The starting design was a 118-residue nanobody directed at an archaeal JAB domain-containing protein. Its structures and all binding outcomes were computed by evaluating modelled interfaces, not measured.

Target sequence: MYIRKEALELILGASREIYPNEFGGMLRGTDDVIEEVLLIPGSIFGDRFASTRFDMVPIDHSIIGSVHSHPSNSFEPSGADLRYFKRLGKIHLIVRKPYGSIVDIAAYDRGGKRISLEPKNR

Starting design: QVQLQESGGGLVQAGGSLRLSCAASGSISSILNSGWYRQAPGKEREFVAAITRKGYTFYADSVKGRFTISRDNAKNTVYLQMNSLKPEDTAVYYCAVQLPNPRGYDYWGQGTQVTVSS

The predicted pose of the binder on its target:
């Protein structure tokens, strides 16, 4: 799985900016390239951003998955994360502290299995 | 089981060089992304450098041009070449590797001390 550098930088930057709250968004792209991140506006405040958003996201064919940050140094999916991964998209990213680079991002398939993630220059 | 052995730390004068190694052993099929972090006394752990499975590299701004991350897949080893060392590089350096497991667990080394004297 590839991610465009602009999307990668947005994810890391947004995660740092919103800390200690959780950043969340949807991934737009192709079967093999994450091209854009769509931020989910107007979320309920606090640590529950991800739990309130997946019933409200409009689905189109260019939405391939989701992304959210953890305010901790772990990107291990919770039980709620794993249930969410099954409902929407094929690719799911979790971002952990210190939000420094791609090594702080884990990519998962719908079943919660790890996938490789590589930057794409153009 | 997977174990990480970090080595190559020590005391060095400013302007000197060190090469850190992080050798992974045990039941390893492949390493996905890997990287180096550091933690100075009284500070939070910070990102230093990362390398992907395909060899793309990333660096913190404070180390660009001085540090080089690399990997040897045959040896399951990740390296950090540190040149032009400064006293502010003094820290415990940790490696982390991502493995293809179902829960996205990664593995961390025990840390190796780097001390740069002026």

Numbering is sequential along each chain. The nanobody's framework lay against the target loop from Arg96 to Asp104, with binder Tyr37 and Phe47 packing on target Val103 and binder Glu44 forming a salt bridge to target Lys97. CDR2 met the target's Tyr2, Leu8, Ile102, Glu118 and Pro119, while CDR3 reached its Phe75, Arg96 and Arg114. Each variant was compared with the parent sequence, the best design up to that point.

## Variant 1: N101W

N101W replaced a CDR3 asparagine that only grazed target Arg114. The variant ranked far lower, with no reliable binding pose. So slight a contact does not explain the loss, although tryptophan may have been too bulky for the loop.

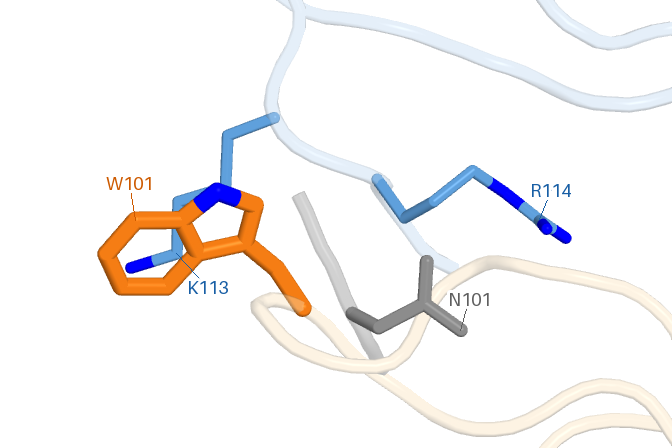
N101W overlaid on the parent's pose near target Lys113 and Arg114, with the old side chain gray, the new one orange and target residues blue. These views use one predicted model apiece and draw its polar contacts as dashes; the text goes by what most predictions agree on, which may be fewer bonds.

## Variant 2: N33Q

N33Q lengthened a CDR1 side chain that lightly touched target Ile102, Val103 and Leu117. By the model, the variant was far more likely to bind, and it became the parent sequence. Gln33 hydrogen-bonded to the target backbone at Ile102 and Ile105 and packed on Ile102 and Val103. The extra methylene probably brought the amide within reach of that backbone.

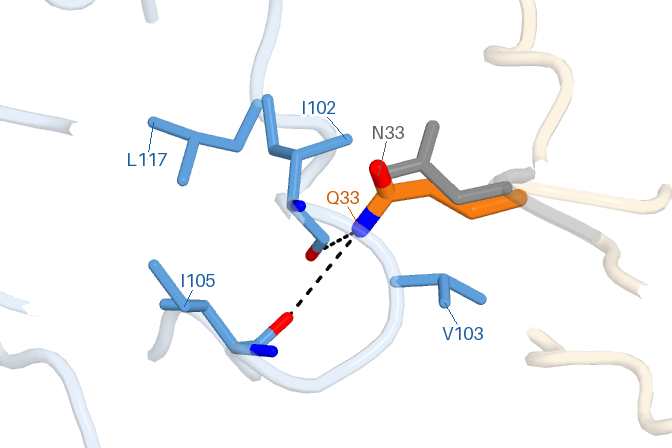
N33Q with target Ile102, Val103, Ile105 and Leu117.

## Variant 3: F58S

F58S removed a CDR2 ring that packed on target Leu8, Ile102 and Pro119. The mutation was predicted to be severely damaging, and the pose became uncertain. Small, polar serine presumably could not cover this hydrophobic patch.

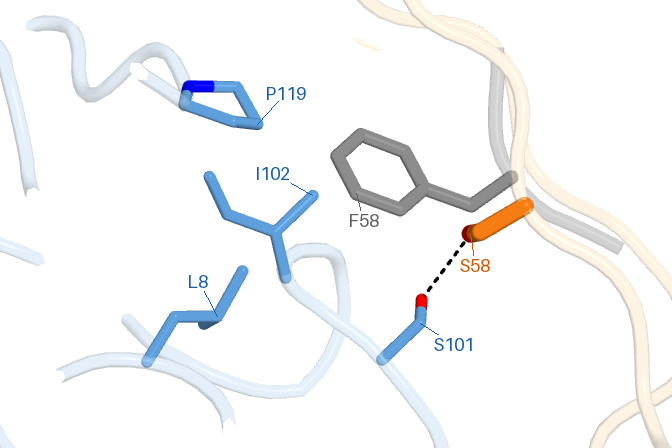
F58S with target Leu8, Ser101, Ile102 and Pro119.

## Variant 4: P102Y + R103G

In CDR3, Pro102 brushed target Gly112 and Lys113, and Arg103 brushed target Glu76 and Pro77. The variant ranked higher, and both mutations were carried forward. Tyr102 packed on target Gly112 and Lys113, Gly103 made little contact, and binder Asn101 gained a backbone-to-backbone hydrogen bond with target Arg114. A more flexible loop may have settled closer, but neither mutation was tested alone.

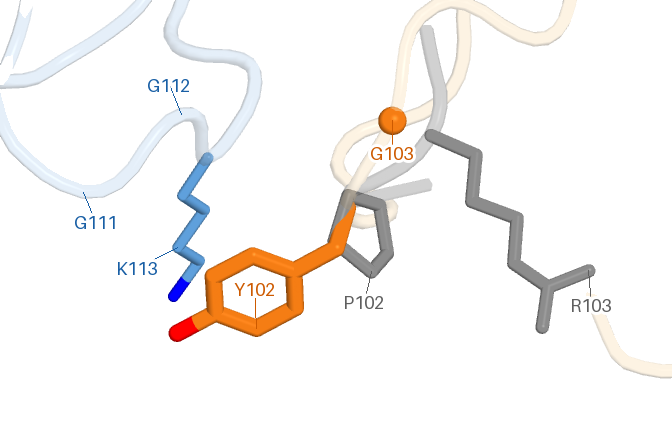
P102Y + R103G with target Gly111, Gly112 and Lys113.

## Variant 5: L32F + D106G

Leu32 in CDR1 rested on target Arg114, Ile115 and Ser116, while Asp106 in CDR3 packed on target Phe75 and formed a salt bridge with target Arg96. The variant ranked far lower and could not be placed confidently. Crowding by the ring, loss of the charge pair, or both could have been responsible.

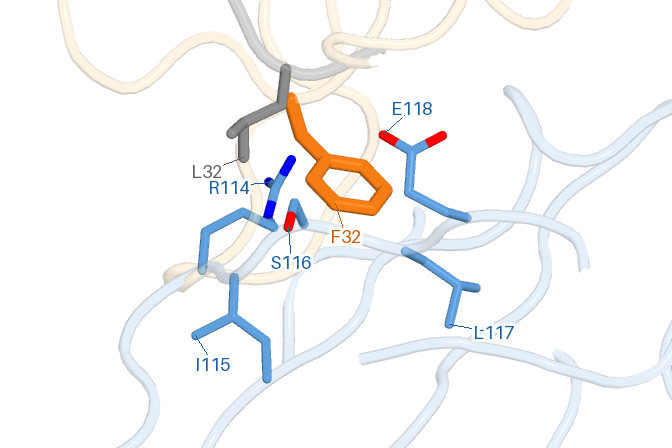
L32F overlaid on the parent's pose beside target Arg114 through Glu118.

## Variant 6: K54R

Lys54 in CDR2 packed on target Tyr2 and Glu118, and its backbone hydrogen-bonded to Glu118. K54R was predicted to be tolerated, with no clear gain, and was not retained. Arginine kept those contacts and hydrogen-bonded to Tyr2, suggesting that either long, basic side chain suited this spot beside an acidic residue.

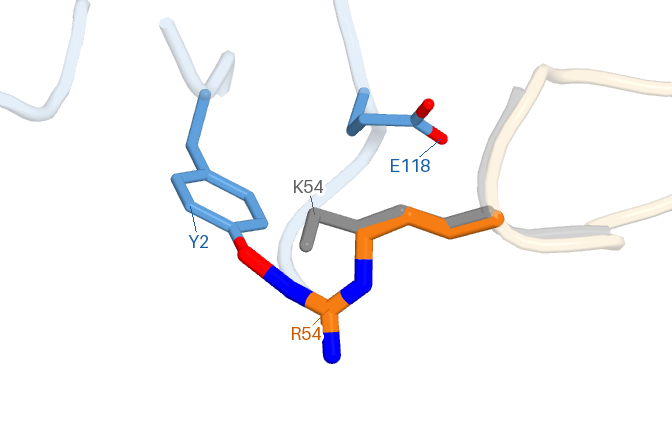
K54R with target Tyr2 and Glu118.

## Variant 7: S34F + T52N

Ser34 in CDR1 barely reached target Val103, whereas Thr52 in CDR2 packed on target Ile102 and hydrogen-bonded to target Glu118. The pair was predicted to be highly damaging and yielded no dependable pose. Phenylalanine may not have fitted, or asparagine may have failed to reproduce threonine's mix of nonpolar and polar contact.

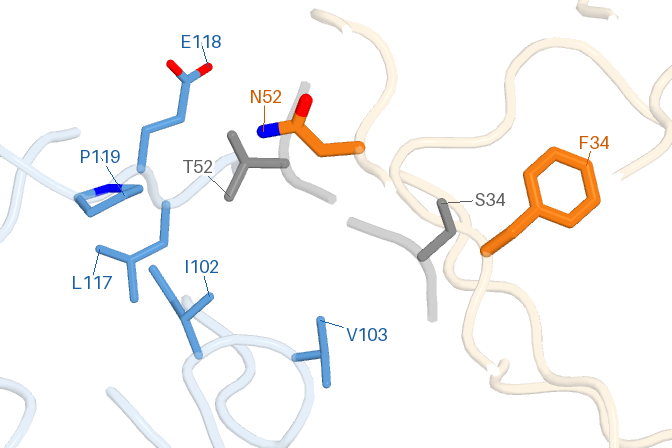
S34F + T52N with target Ile102, Val103, Leu117, Glu118 and Pro119.

## Variant 8: L32F + D106N

This variant again altered Leu32, which lay on target Arg114 through Ser116, and Asp106, the partner of target Phe75 and Arg96. It was much less likely to bind, by the model, and its pose was unresolved. Asparagine preserves aspartate's shape without its charge, so the salt bridge may have mattered, but L32F could equally explain both results.

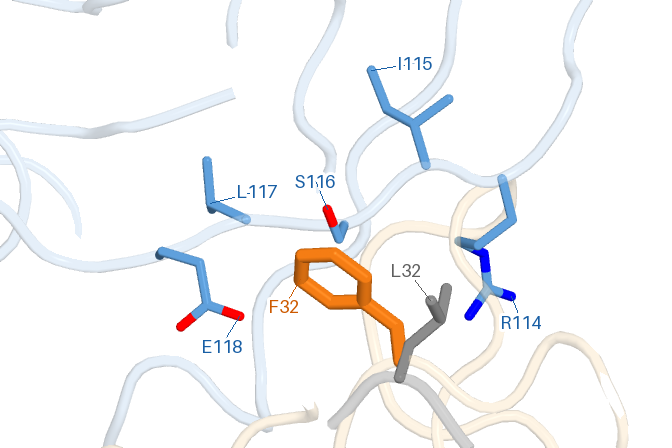
L32F superimposed on the parent's pose near target Arg114 through Glu118.

## Variant 9: Q33W + K54W

Tryptophan replaced both Gln33, which bonded to the target backbone at Ile102 and Ile105, and Lys54, which lay on target Tyr2 and Glu118. The ranking fell steeply, and no convincing pose emerged. The rigid rings probably could not mimic the flexible polar side chains, though their separate effects were unknown.

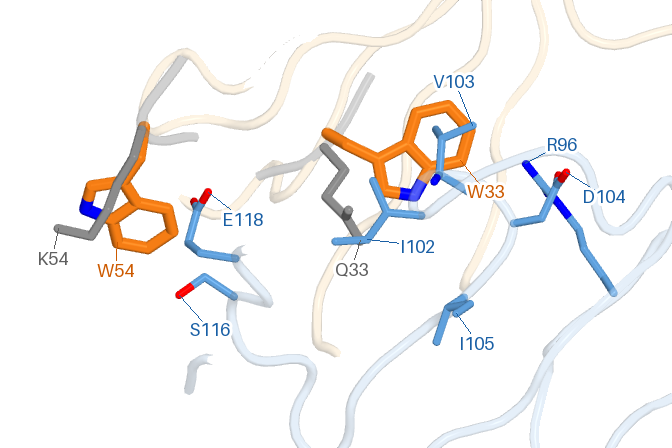
Q33W + K54W overlaid on the parent's pose near target Arg96, Ile102 through Ile105, Ser116 and Glu118.

## Variant 10: Q33N + K54R

Q33N shortened the amide that reached target Ile102 and Ile105, while K54R exchanged the basic residue on target Tyr2 and Glu118. The variant ranked lower. Asn33 bonded to the backbone of target Leu117 instead and no longer packed on Ile102 or Val103. Because K54R alone had been neutral, the shorter amide was the likely cause.

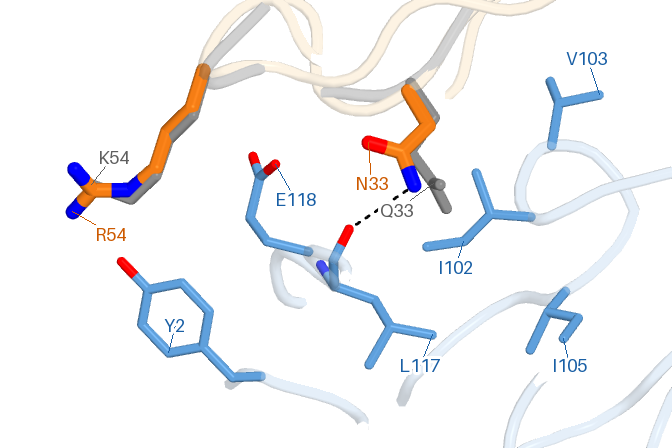
Q33N + K54R with target Tyr2, Ile102, Val103, Ile105, Leu117 and Glu118.

## Variant 11: Q33F + G104W

Gln33 hydrogen-bonded to target Ile102 and Ile105, and the backbone of Gly104 in CDR3 did so to target Arg114. Replacing both made binding far less likely, by the model, and left the pose in doubt. Phenylalanine cannot make the amide's bonds, and tryptophan may also have crowded or distorted CDR3.

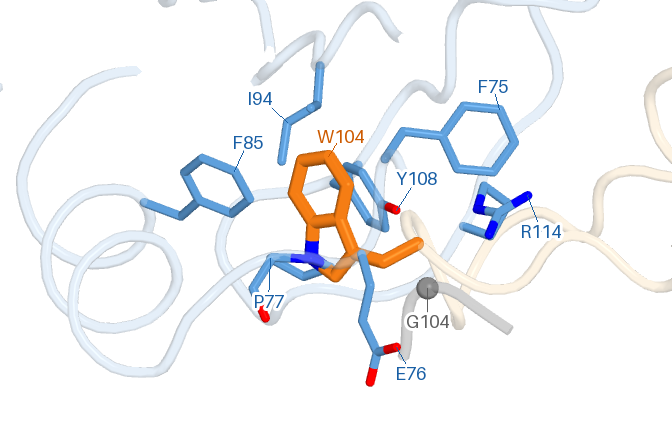
G104W overlaid on the parent's pose near target Phe75, Glu76, Pro77, Phe85, Ile94, Tyr108 and Arg114.

## Variant 12: Y102V

Y102V shrank the CDR3 residue that packed on target Gly112 and Lys113. The variant ranked about level with the parent sequence, which was kept. Valine still packed on Lys113, and binder Gly103 gained a backbone-to-backbone hydrogen bond with target Gly112. An aromatic ring therefore appeared unnecessary here.

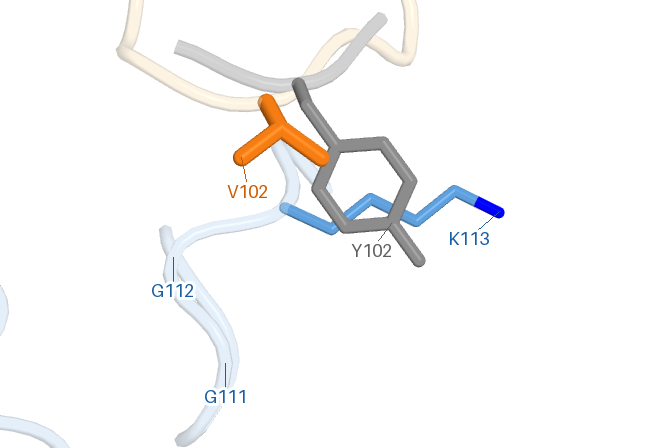
Y102V with target Gly111, Gly112 and Lys113.

## Variant 13: F58W + D106Y

Phe58 covered target Leu8, Ile102 and Pro119, and Asp106 contacted target Phe75 and Arg96. Enlarging both was predicted to be very damaging, with no trustworthy pose. Tryptophan may have overfilled the hydrophobic patch, and tyrosine could not form the salt bridge; either might have sufficed.

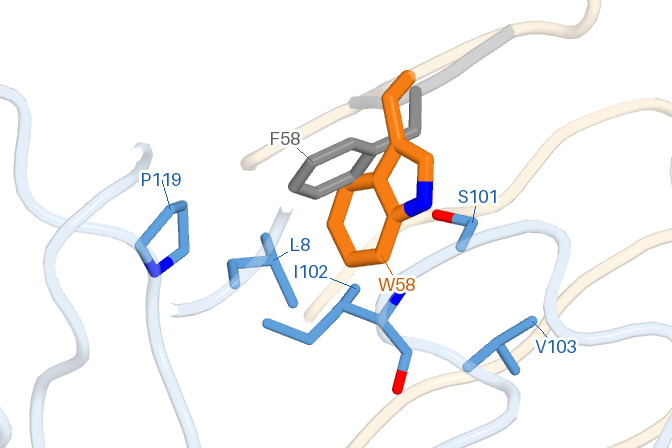
F58W overlaid on the parent's pose near target Leu8, Ser101, Ile102, Val103 and Pro119.

## Variant 14: G35I + R53V

Gly35 in CDR1 made marginal contact with target Val103, and Arg53 in CDR2 bonded through its backbone to target Glu118. The variant was less likely to bind, by the model. Val53 kept that bond and Ile35 packed on Val103, but binder Gln33 lost its hold on target Ile102 and Ile105. The added bulk at position 35 may have displaced it, although G35I was not isolated.

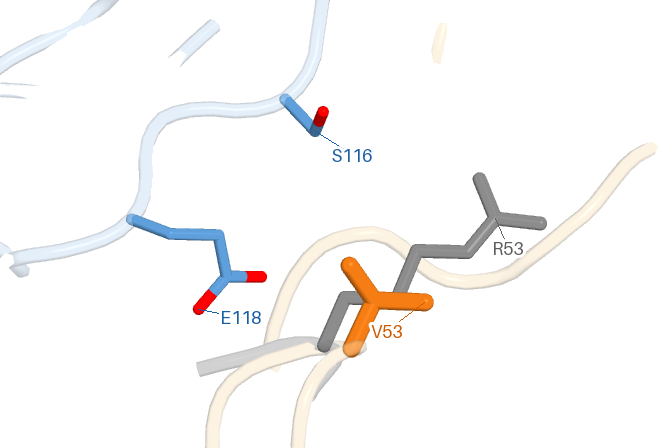
R53V with target Ser116 and Glu118.

## Variant 15: R53S + A96T

Arg53 engaged target Glu118 through its backbone, and Ala96 in CDR3 had no consistent target contact. The pair was predicted to be advantageous and entered the parent sequence. Ser53 preserved the backbone bond, Thr96 lightly touched target Arg96 and Val103, and binder Gln98 lost a hydrogen bond to the backbone of target Ile105. These contacts did not explain the gain or identify its source.

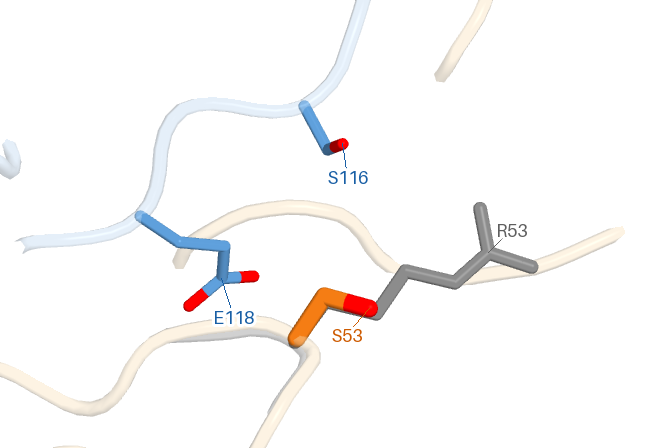
R53S with target Ser116 and Glu118.

## Variant 16: Q33L + S53Y

Gln33 bonded to the backbone of target Ile102 and Ile105, and Ser53 used its own backbone to bond to target Glu118. The variant ranked lower. Tyr53 retained its bond, whereas Leu33 packed on Ile102 and Val103 without hydrogen bonding. Binder Ala50 also lost contact with target Val103, as did binder Gln98 with target Phe75. Packing probably could not replace the amide, though S53Y may have contributed.

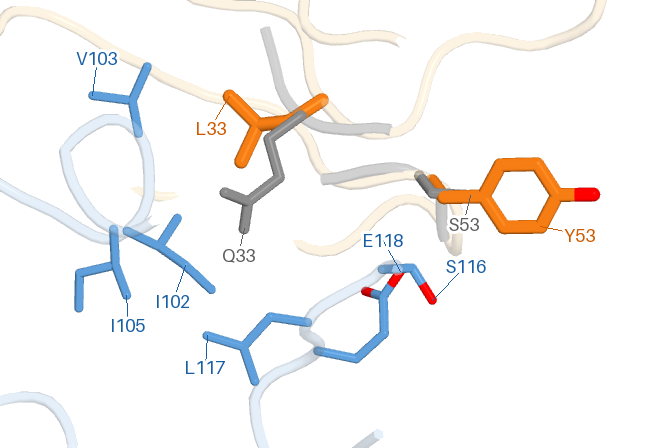
Q33L + S53Y with target Ile102, Val103, Ile105, Ser116, Leu117 and Glu118.

## Final design and target preferences

The best design was variant 15, carrying N33Q + R53S + A96T + P102Y + R103G. It ranked far higher than the starting design and had a confidently predicted interface.

Final design: QVQLQESGGGLVQAGGSLRLSCAASGSISSILQSGWYRQAPGKEREFVAAITSKGYTFYADSVKGRFTISRDNAKNTVYLQMNSLKPEDTAVYYCTVQLPNYGGYDYWGQGTQVTVSS

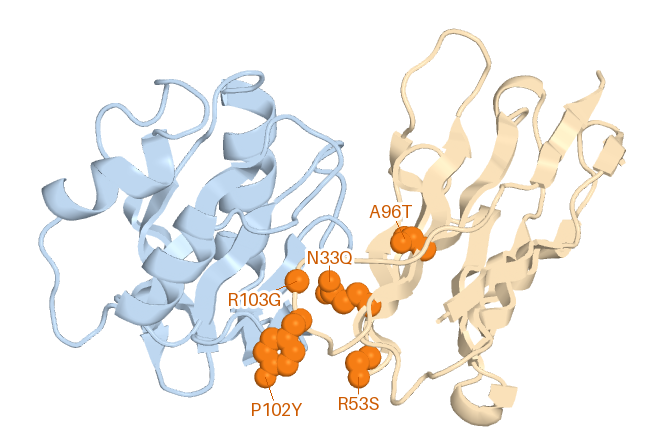
The final complex, with the target pale blue, the binder pale orange and side chains that differ from the start as orange spheres.

The predictions favored two binder residues most clearly: Gln33, an amide long enough to reach the target backbone at Ile102 and Ile105, and Phe58, a hydrophobic ring over target Leu8, Ile102 and Pro119. Binder Tyr37, Glu44, Phe47 and Gln98 also carried the interface but were never varied.

Position 54 accepted lysine or arginine beside target Glu118, and position 102 accepted tyrosine or valine against target Lys113. Position 53 kept its backbone bond with every side chain tried. Evidence from paired mutations alone favored retaining Leu32 on target Arg114 through Ser116, Thr52 between target Ile102 and Glu118, and the acidic Asp106 opposite target Arg96.

The predictions argued against shortening or removing the amide at binder position 33, serine at 58 and tryptophan at 101. Less certainly, they also disfavored bulky replacements for the binder's Ser34, Gly35, Lys54 and Gly104.